A glutamate set in a polar loop is the most distinctive residue of this site on a tail assembly chaperone from Carnobacterium. Beside the loop, helices present a mixture of nonpolar and charged side chains to a 94-residue, three-helix minibinder. All structures and outcomes here are computed predictions, with no binding measurements behind them.

Target: MLELNTGSKTFEVKFNLKALMKVNSEFSNIENGKSNDDGASVAYVQLLTGNDKTLVDVIKLCANPKVSESEVEQAIENYVEGNSDNEEAYKEFFNLIIEEFKNSRFFGKKAKDIQAQMTKQKEMILAQDPQTEKSKEKLDSMEYILTLMKQEK

Starting binder: DDDDDRRRRRLRRIQLFVQLFFFVLRVESLMEKAASGDDDAESEAQSLIGYVEDFIANLSSRASSAEVAEEFKEDAEEILERLYSLLALIRALA

Backbone model:
């Protein structure tokens, strides 16, 4: 369980079923008014790649009680400032959120599913012949993301 | 500073290819529906055409900006090439 503090209030960051519905609503690709229901997977990959806006948005959507974007930003800043002698405090906070995502009964399956799908895509690219400079760059990018998915326990 | 710039460029490139990855997944799902004879495949293909065309227009506009880095233009051109290939595939299903 993760609690954050804005200085004037505290809130929990919970990756529960209600949060999953909010993340899917906010992050899913929407086609002609219909959701592709892929929002948790989109958010996961964006978190892994260090997207600061996604970090703030996901915390906001998982917050109980509800908080504003600026309150989430303040809470993150307070966490980092409270660990001012740790140069890696923000990176470690980012990883803390990713671990809560992965350990959730509701979000964790999405993380495993997208890892499997990206692995399959990597294998299909490796089967291409000949490999171009652009294919090598794409493969390196996918391998980097897959490494991030596997290293975080 | 040079290490920070290289890291930012790498992350931006990764984020562009991540978006392409999700489009590829959606096209694969559509192709599976079409192959199984799903009645919704044709209408979903038509909807996806519009969505991909809108993304292409947005990316093309961003890549044409005088203020964007040349590396972004190069990566955007590769993504656009792949998006046009995906679009041709989607149109064959509609």
């Amino acid at each position: 369980m993760l609690e954050l503090n804005t200085g004037s209030k505290t809130f929990e960051v919970k990756f529960n079923l209600k949060a999953l519905m909010k993340v899917n609503s906010e992050f899913s690709n929407i086609e002609n008014g219909k959701s592709n229901d892929d929002g948790a997977s989109v958010a996961y990959v964006q978190l892994l790649t260090g997207n600061d806006k996604t970090l703030v948005d996901v915390i906001k959507l998982c917050a109980n009680p509800k908080v504003s974007e600026s309150e989430v930003e303040q809470a993150i800043e307070n966490y980092v400032e409270g660990n001012s002698d740790n140069e890696e405090a923000y990176k470690e906070f980012f990883n803390l959120i990713i671990e809560e995502f992965k350990n959730s009964r509701f979000f964790g399956k999405k993380a495993k599913d997208i890892q499997a799908q990206m692995t399959k895509q990597k294998e299909m690219i490796l089967a291409q012949d000949p490999q171009t400079e652009k294919s090598k760059e794409k493969l390196d990018s996918m391998e980097y993301i897959l490494t991030l998915m596997k290293q975080e326990k | 500073d040079d290490d920070d710039d290289r890291r930012r460029r790498r992350l931006r490139r990764i984020q562009l290819f991540v978006q392409l990855f999700f489009f590829v997944l959606r096209v694969e799902s559509l192709m599976e529906k079409a192959a199984s004879g799903d009645d919704d495949a044709e209408s979903e293909a038509q909807s996806l055409i519009g969505y991909v065309e809108d993304f292409i227009a947005n990316l093309s506009s961003r890549a044409s900006s005088a203020e964007v880095a040349e590396e972004f233009k190069e990566d955007a051109e590769e993504i656009l090439e792949r998006l046009y290939s995906l679009l041709a595939l989607i149109r064959a299903l509609a």

That glutamate is target E31, which forms a salt bridge with binder R26. The rest of binder helix 1 lies along the target's helices, while helix 2 meets the loop and helix 3 approaches target K134, E137 and K138. Each design is built on and compared with the current lead, initially the starting binder.

The first design, E44K, reverses the charge of a helix 2 residue that only grazes target E31. Predicted affinity decreases, and the model cannot place the binder reliably. A lysine might seem to suit E31, but the loop also carries target K34, which could repel it.

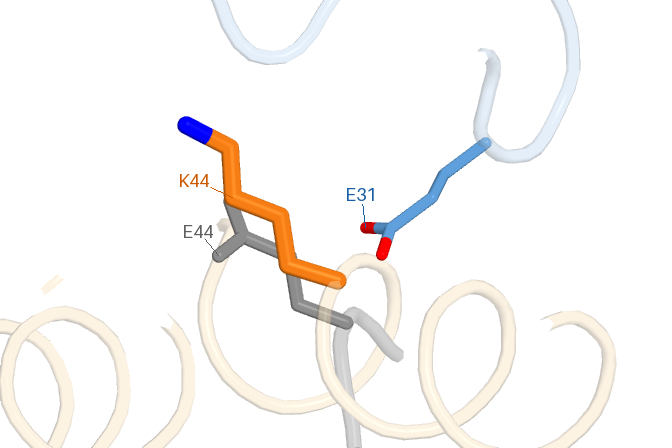
E44K beside target E31, with the old side chain gray, the new one orange and target residues blue. Dashes in these pictures mark polar contacts in a single prediction; the discussion ignores those that don't recur across predictions.

F17K/F21M replaces two helix 1 aromatics: F17 rests against target K138, and F21 against target I114, Q117, M118 and Q121. The pair decreases predicted affinity and leaves the pose uncertain. Like-charge repulsion from K138 and the loss of a broad ring are both plausible causes.

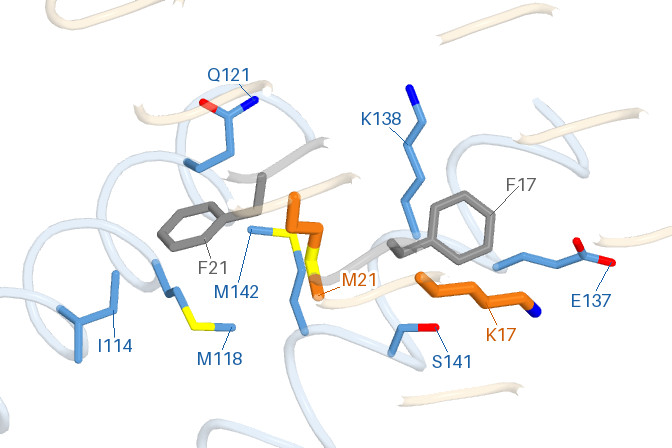
F17K/F21M with target I114, M118, Q121, E137, K138, S141 and M142.

L11V/R26N shortens a leucine that brushes target T49 and Y144, along with the arginine paired with target E31. Predicted affinity decreases, with no dependable pose. Asparagine cannot form the salt bridge, though the valine may also contribute.

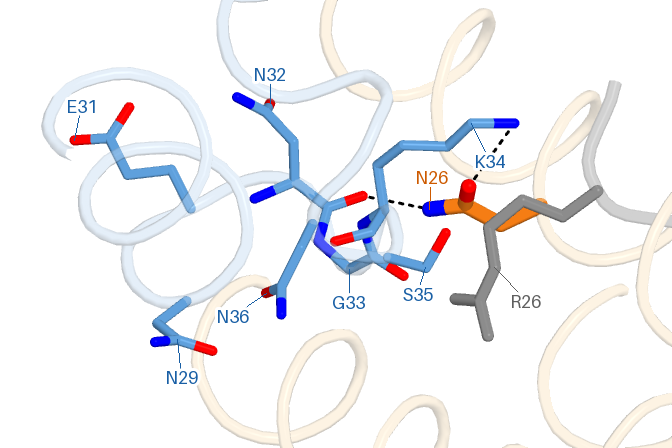
R26N among target N29 and E31 through N36.

R26Q/E28S puts glutamine in place of the same arginine and serine in place of a glutamate lightly touching target Q121 and M124. Again predicted affinity decreases and the placement is unresolved. The lost positive charge is a reasonable suspect, but the two replacements cannot be separated.

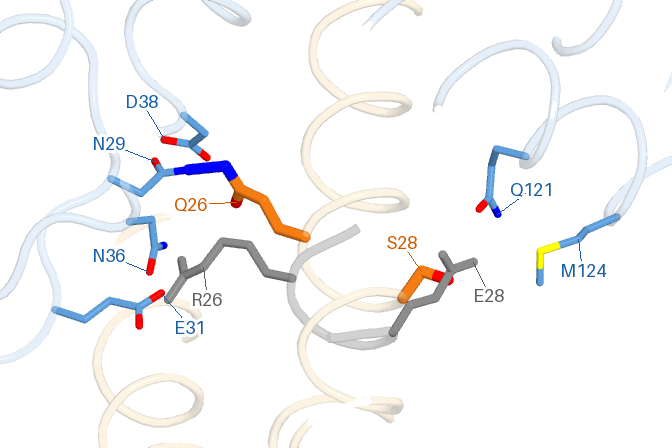
R26Q/E28S with target N29, E31, N36, D38, Q121 and M124.

In L25F/E44R, the leucine lies against target Q117 and the glutamate skims target E31. The result is a decrease in predicted affinity, without a trustworthy pose. The ring may crowd Q117, or arginine may be as unwelcome at position 44 as lysine.

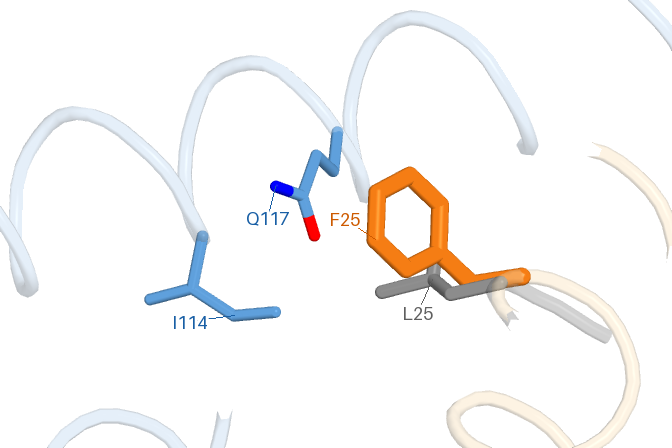
L25F near target I114 and Q117.

R26H changes only the arginine that bridges to target E31. Predicted affinity decreases, and no clear binding arrangement emerges. Histidine is shorter and mostly neutral, so this single replacement suggests that reach, charge or both matter here.

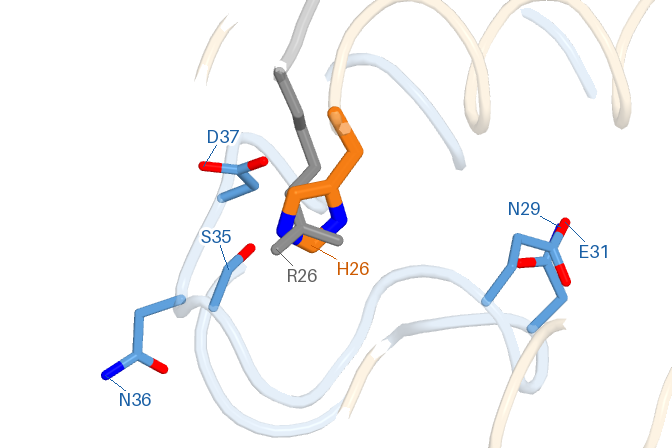
R26H with target N29, E31, S35, N36 and D37.

V18I adds one carbon to a helix 1 side chain that sits against target V45. Predicted affinity increases, and this design becomes the current lead. I18 keeps the V45 contact, binder F17 gains one with target M142, and binder D75 no longer lies close to the like-charged target E137. The larger side chain probably fills the nonpolar patch better and subtly reseats the binder.

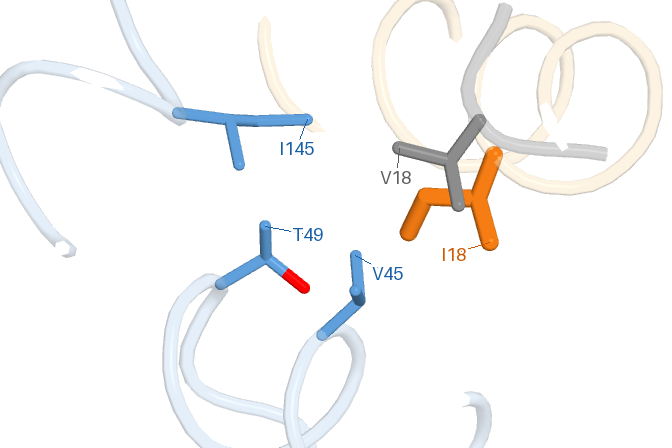
V18I with target V45, T49 and I145.

E44K/S47A alters two helix 2 residues with marginal contacts, E44 to target E31 and S47 to target E31 and N32. Predicted affinity decreases sharply, and the pose is unreliable. This fits the earlier results for positive charge at position 44, although the alanine's share is unknown.

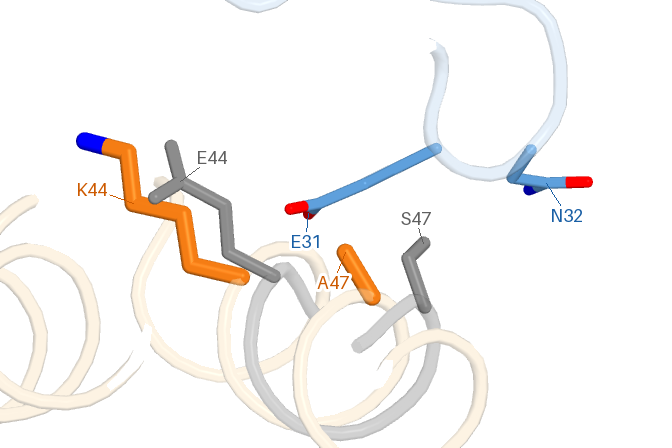
E44K/S47A laid onto the current lead's pose, beside target E31 and N32.

I14N/R26H replaces an isoleucine nestled against target T49, Y144 and I145, and the arginine that both leans on and pairs with target E31. A large decrease in predicted affinity follows, with no settled pose. Asparagine is probably a poor match for that largely nonpolar patch, but the histidine alone could account for the loss.

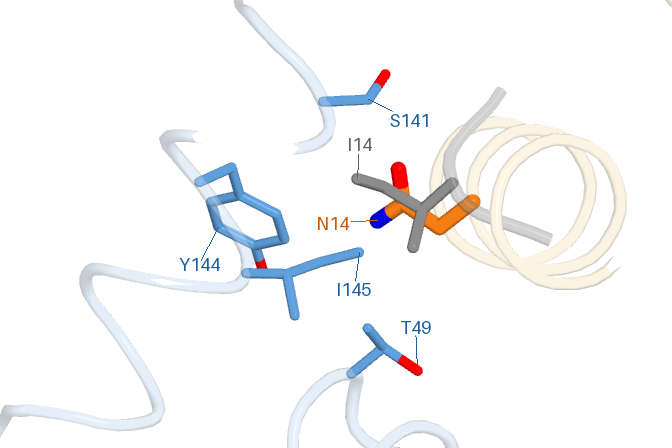
I14N with target T49, S141, Y144 and I145.

R26H is next made alone on the V18I lead, where the arginine holds target E31. Predicted affinity decreases steeply, and the binder's position is again uncertain. I18 evidently does not compensate for the missing arginine.

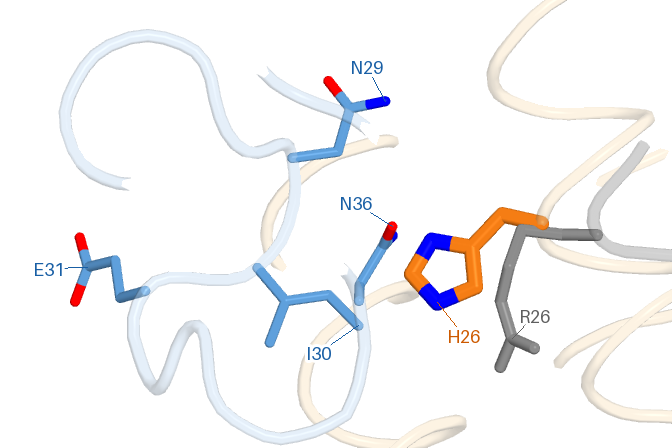
R26H with target N29, I30, E31 and N36.

L11Q puts a polar side chain where leucine just reaches target T49. This increases predicted affinity, and the current lead is now V18I/L11Q. Q11 hydrogen-bonds to the backbone of T49, and binder Q15 gains a hydrogen bond to target Q46. Binder I14 loses its contact with target I145, and binder Q19 its hydrogen bond to target N29. At this edge of the site, an amide likely offers more than a loosely placed leucine.

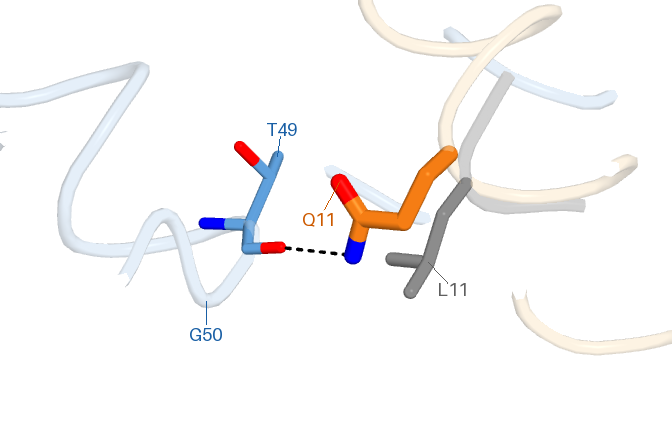
L11Q beside target T49 and G50.

Q19K/L20D charges two neighbors on helix 1: Q19 lies at the fringe of target N29, and L20 has no consistent target contact. Predicted affinity decreases substantially. D20 forms a salt bridge with target K138, while K19 finds no lasting partner. Binder F17 moves against K138, binder R82 leaves it, and binder Y51 loses its hydrogen bond to N29. These shifts may outweigh the new ion pair.

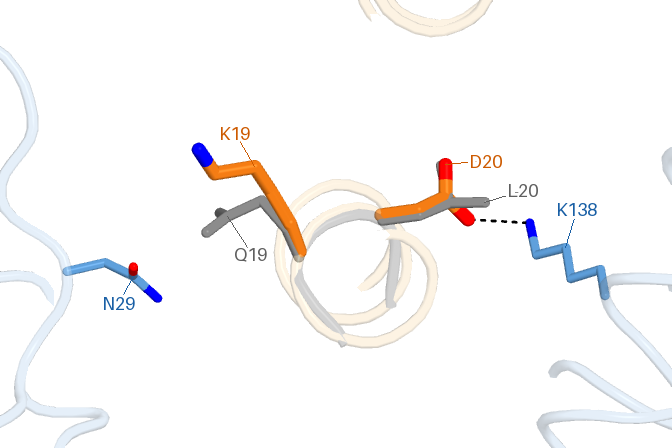
Q19K/L20D with target N29 and K138.

L20D alone replaces just the leucine that has no regular target partner. The decrease in predicted affinity is still large, so K19 is not needed for the loss. D20 again pairs with target K138, binder F17 takes over from R82 against that lysine, and binder Q15 loses its bond to target Q46. The salt bridge may not repay the cost of stripping water from the charges or giving up a helix-favoring leucine.

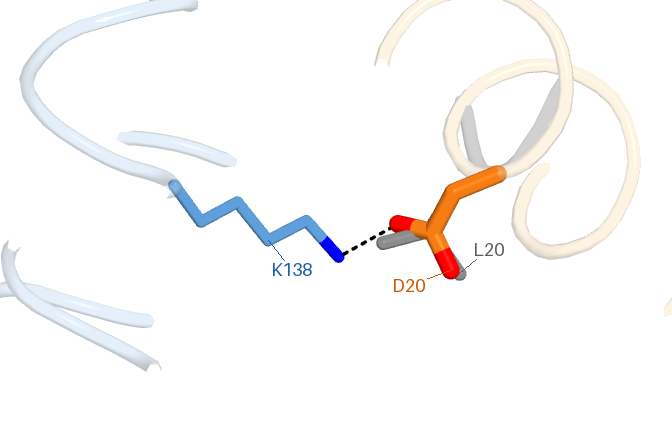
L20D beside target K138.

R26H now goes into the V18I/L11Q lead, whose arginine still lies along target E31 and bridges to it. Predicted affinity decreases markedly. This time there is a pose to read: H26 merely brushes target N32 and S35, binder Y51 loses its N29 hydrogen bond and E31 contact, and binder Q15 releases target Q46. The arginine appears to steady the interface beyond its own ion pair.

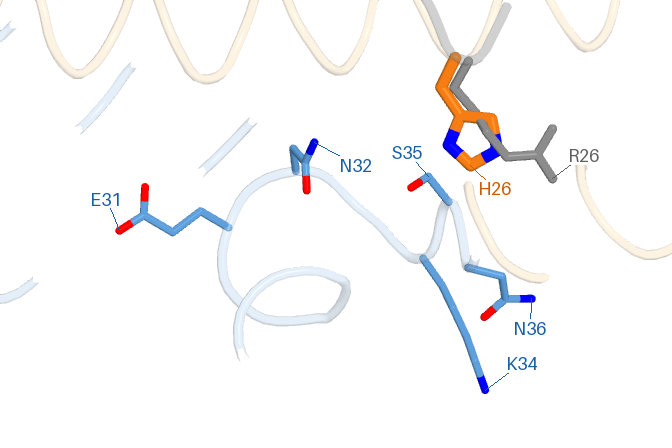
R26H with target E31, N32, K34, S35 and N36.

L20D/R82S replaces the unengaged leucine and a helix 3 arginine resting against target K138. Predicted affinity decreases, though less severely than with L20D alone. D20 bridges to K138, S82 scarcely reaches it, and binder E81 gains contact with target K134, while the bond from binder Q15 to target Q46 is lost. Removing a positive charge near K138 may soften the penalty.

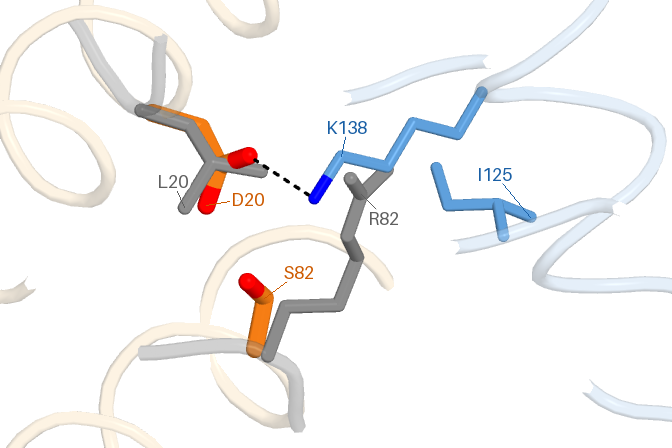
L20D/R82S with target I125 and K138.

L20D/S47A combines the same leucine replacement with one at the serine that skirts target E31 and N32. Here predicted affinity decreases by a wide margin. The bridge from D20 to target K138 returns and A47 stays peripheral, but binder Q11 and Q15 both lose their hydrogen bonds. The result resembles L20D alone, so it says little about alanine.

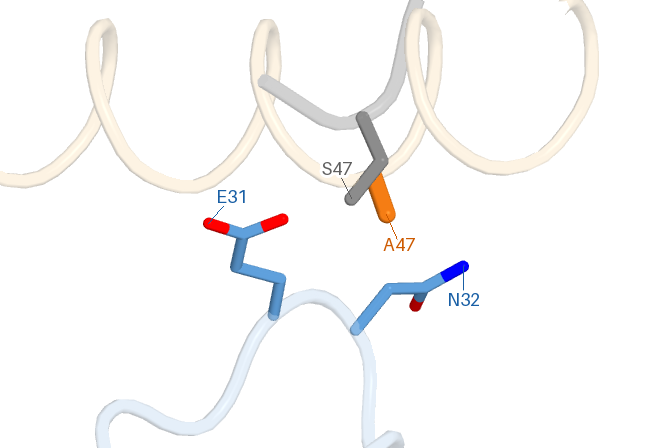
S47A beside target E31 and N32.

L20D/E28Q moves a negative charge along helix 1, from a glutamate grazing target Q121 and M124 to the position of the unpartnered leucine. Predicted affinity increases greatly, making this the current lead. D20 pairs with target K138, and Q28 touches the same residues as lightly as before. Binder R13 gains a salt bridge to target E137, binder E78 no longer crowds that like charge, binder Q19 regains its bond to target N29, and binder S47 settles against target E31. Binder F17 loses contact with target M118, and R26 lies less closely along E31 while keeping its bridge.

Since L20D alone is unfavorable, E28Q makes the difference in this background, though it is never tested by itself. Its own contacts do not explain the gain; keeping the helix's net charge unchanged may help.

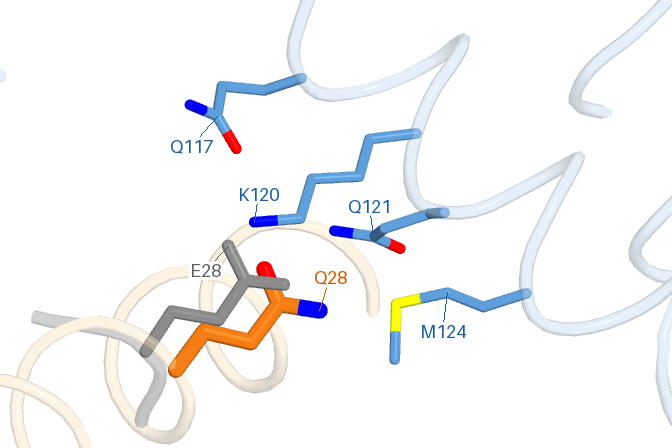
E28Q with target Q117, K120, Q121 and M124.

The best design overall carries L11Q/V18I/L20D/E28Q, with a confidently modelled interface and a large increase in predicted affinity over the start.

Final binder: DDDDDRRRRRQRRIQLFIQDFFFVLRVQSLMEKAASGDDDAESEAQSLIGYVEDFIANLSSRASSAEVAEEFKEDAEEILERLYSLLALIRALA

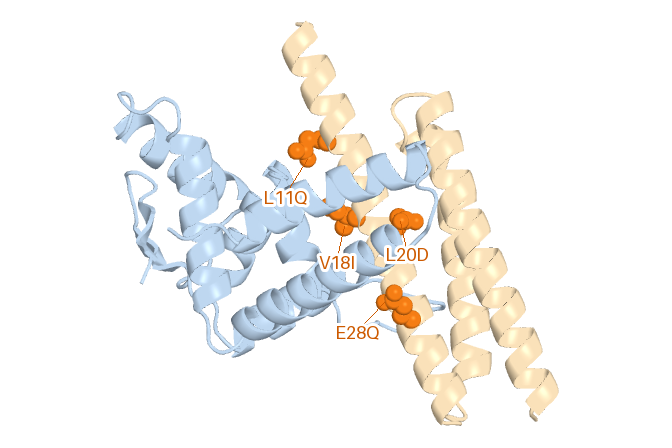
The final complex, with the target pale blue, the binder pale orange and side chains that differ from the start as orange spheres.

The predictions favor a nonpolar stripe on binder helix 1: I14 against target T49, isoleucine rather than valine at position 18 against V45, F17 against S141, M142 and I145, F21 against I114, Q117, M118 and Q121, and F22 against S41, V42 and I114. Of these, only position 18 is tested in isolation. Binder glutamines line the stripe, with Q11 bonding to the target's T49 backbone, Q15 to Q46 and Q19 to N29.

At the loop, the predictions favor a long, positive side chain at binder position 26 for target E31, supported by binder L48 and Y51, and an acid at position 44, which ends up paired with target K34. Across the site, binder R13 meets target E137, binder E74 and D75 meet K134, and binder D20 meets K138. They disfavor shorter, neutral residues at 26, positive charge at 44, and D20 while E28 remains. A new salt bridge alone is no assurance of higher predicted affinity, and aspartate at 20 is favored only alongside glutamine at 28.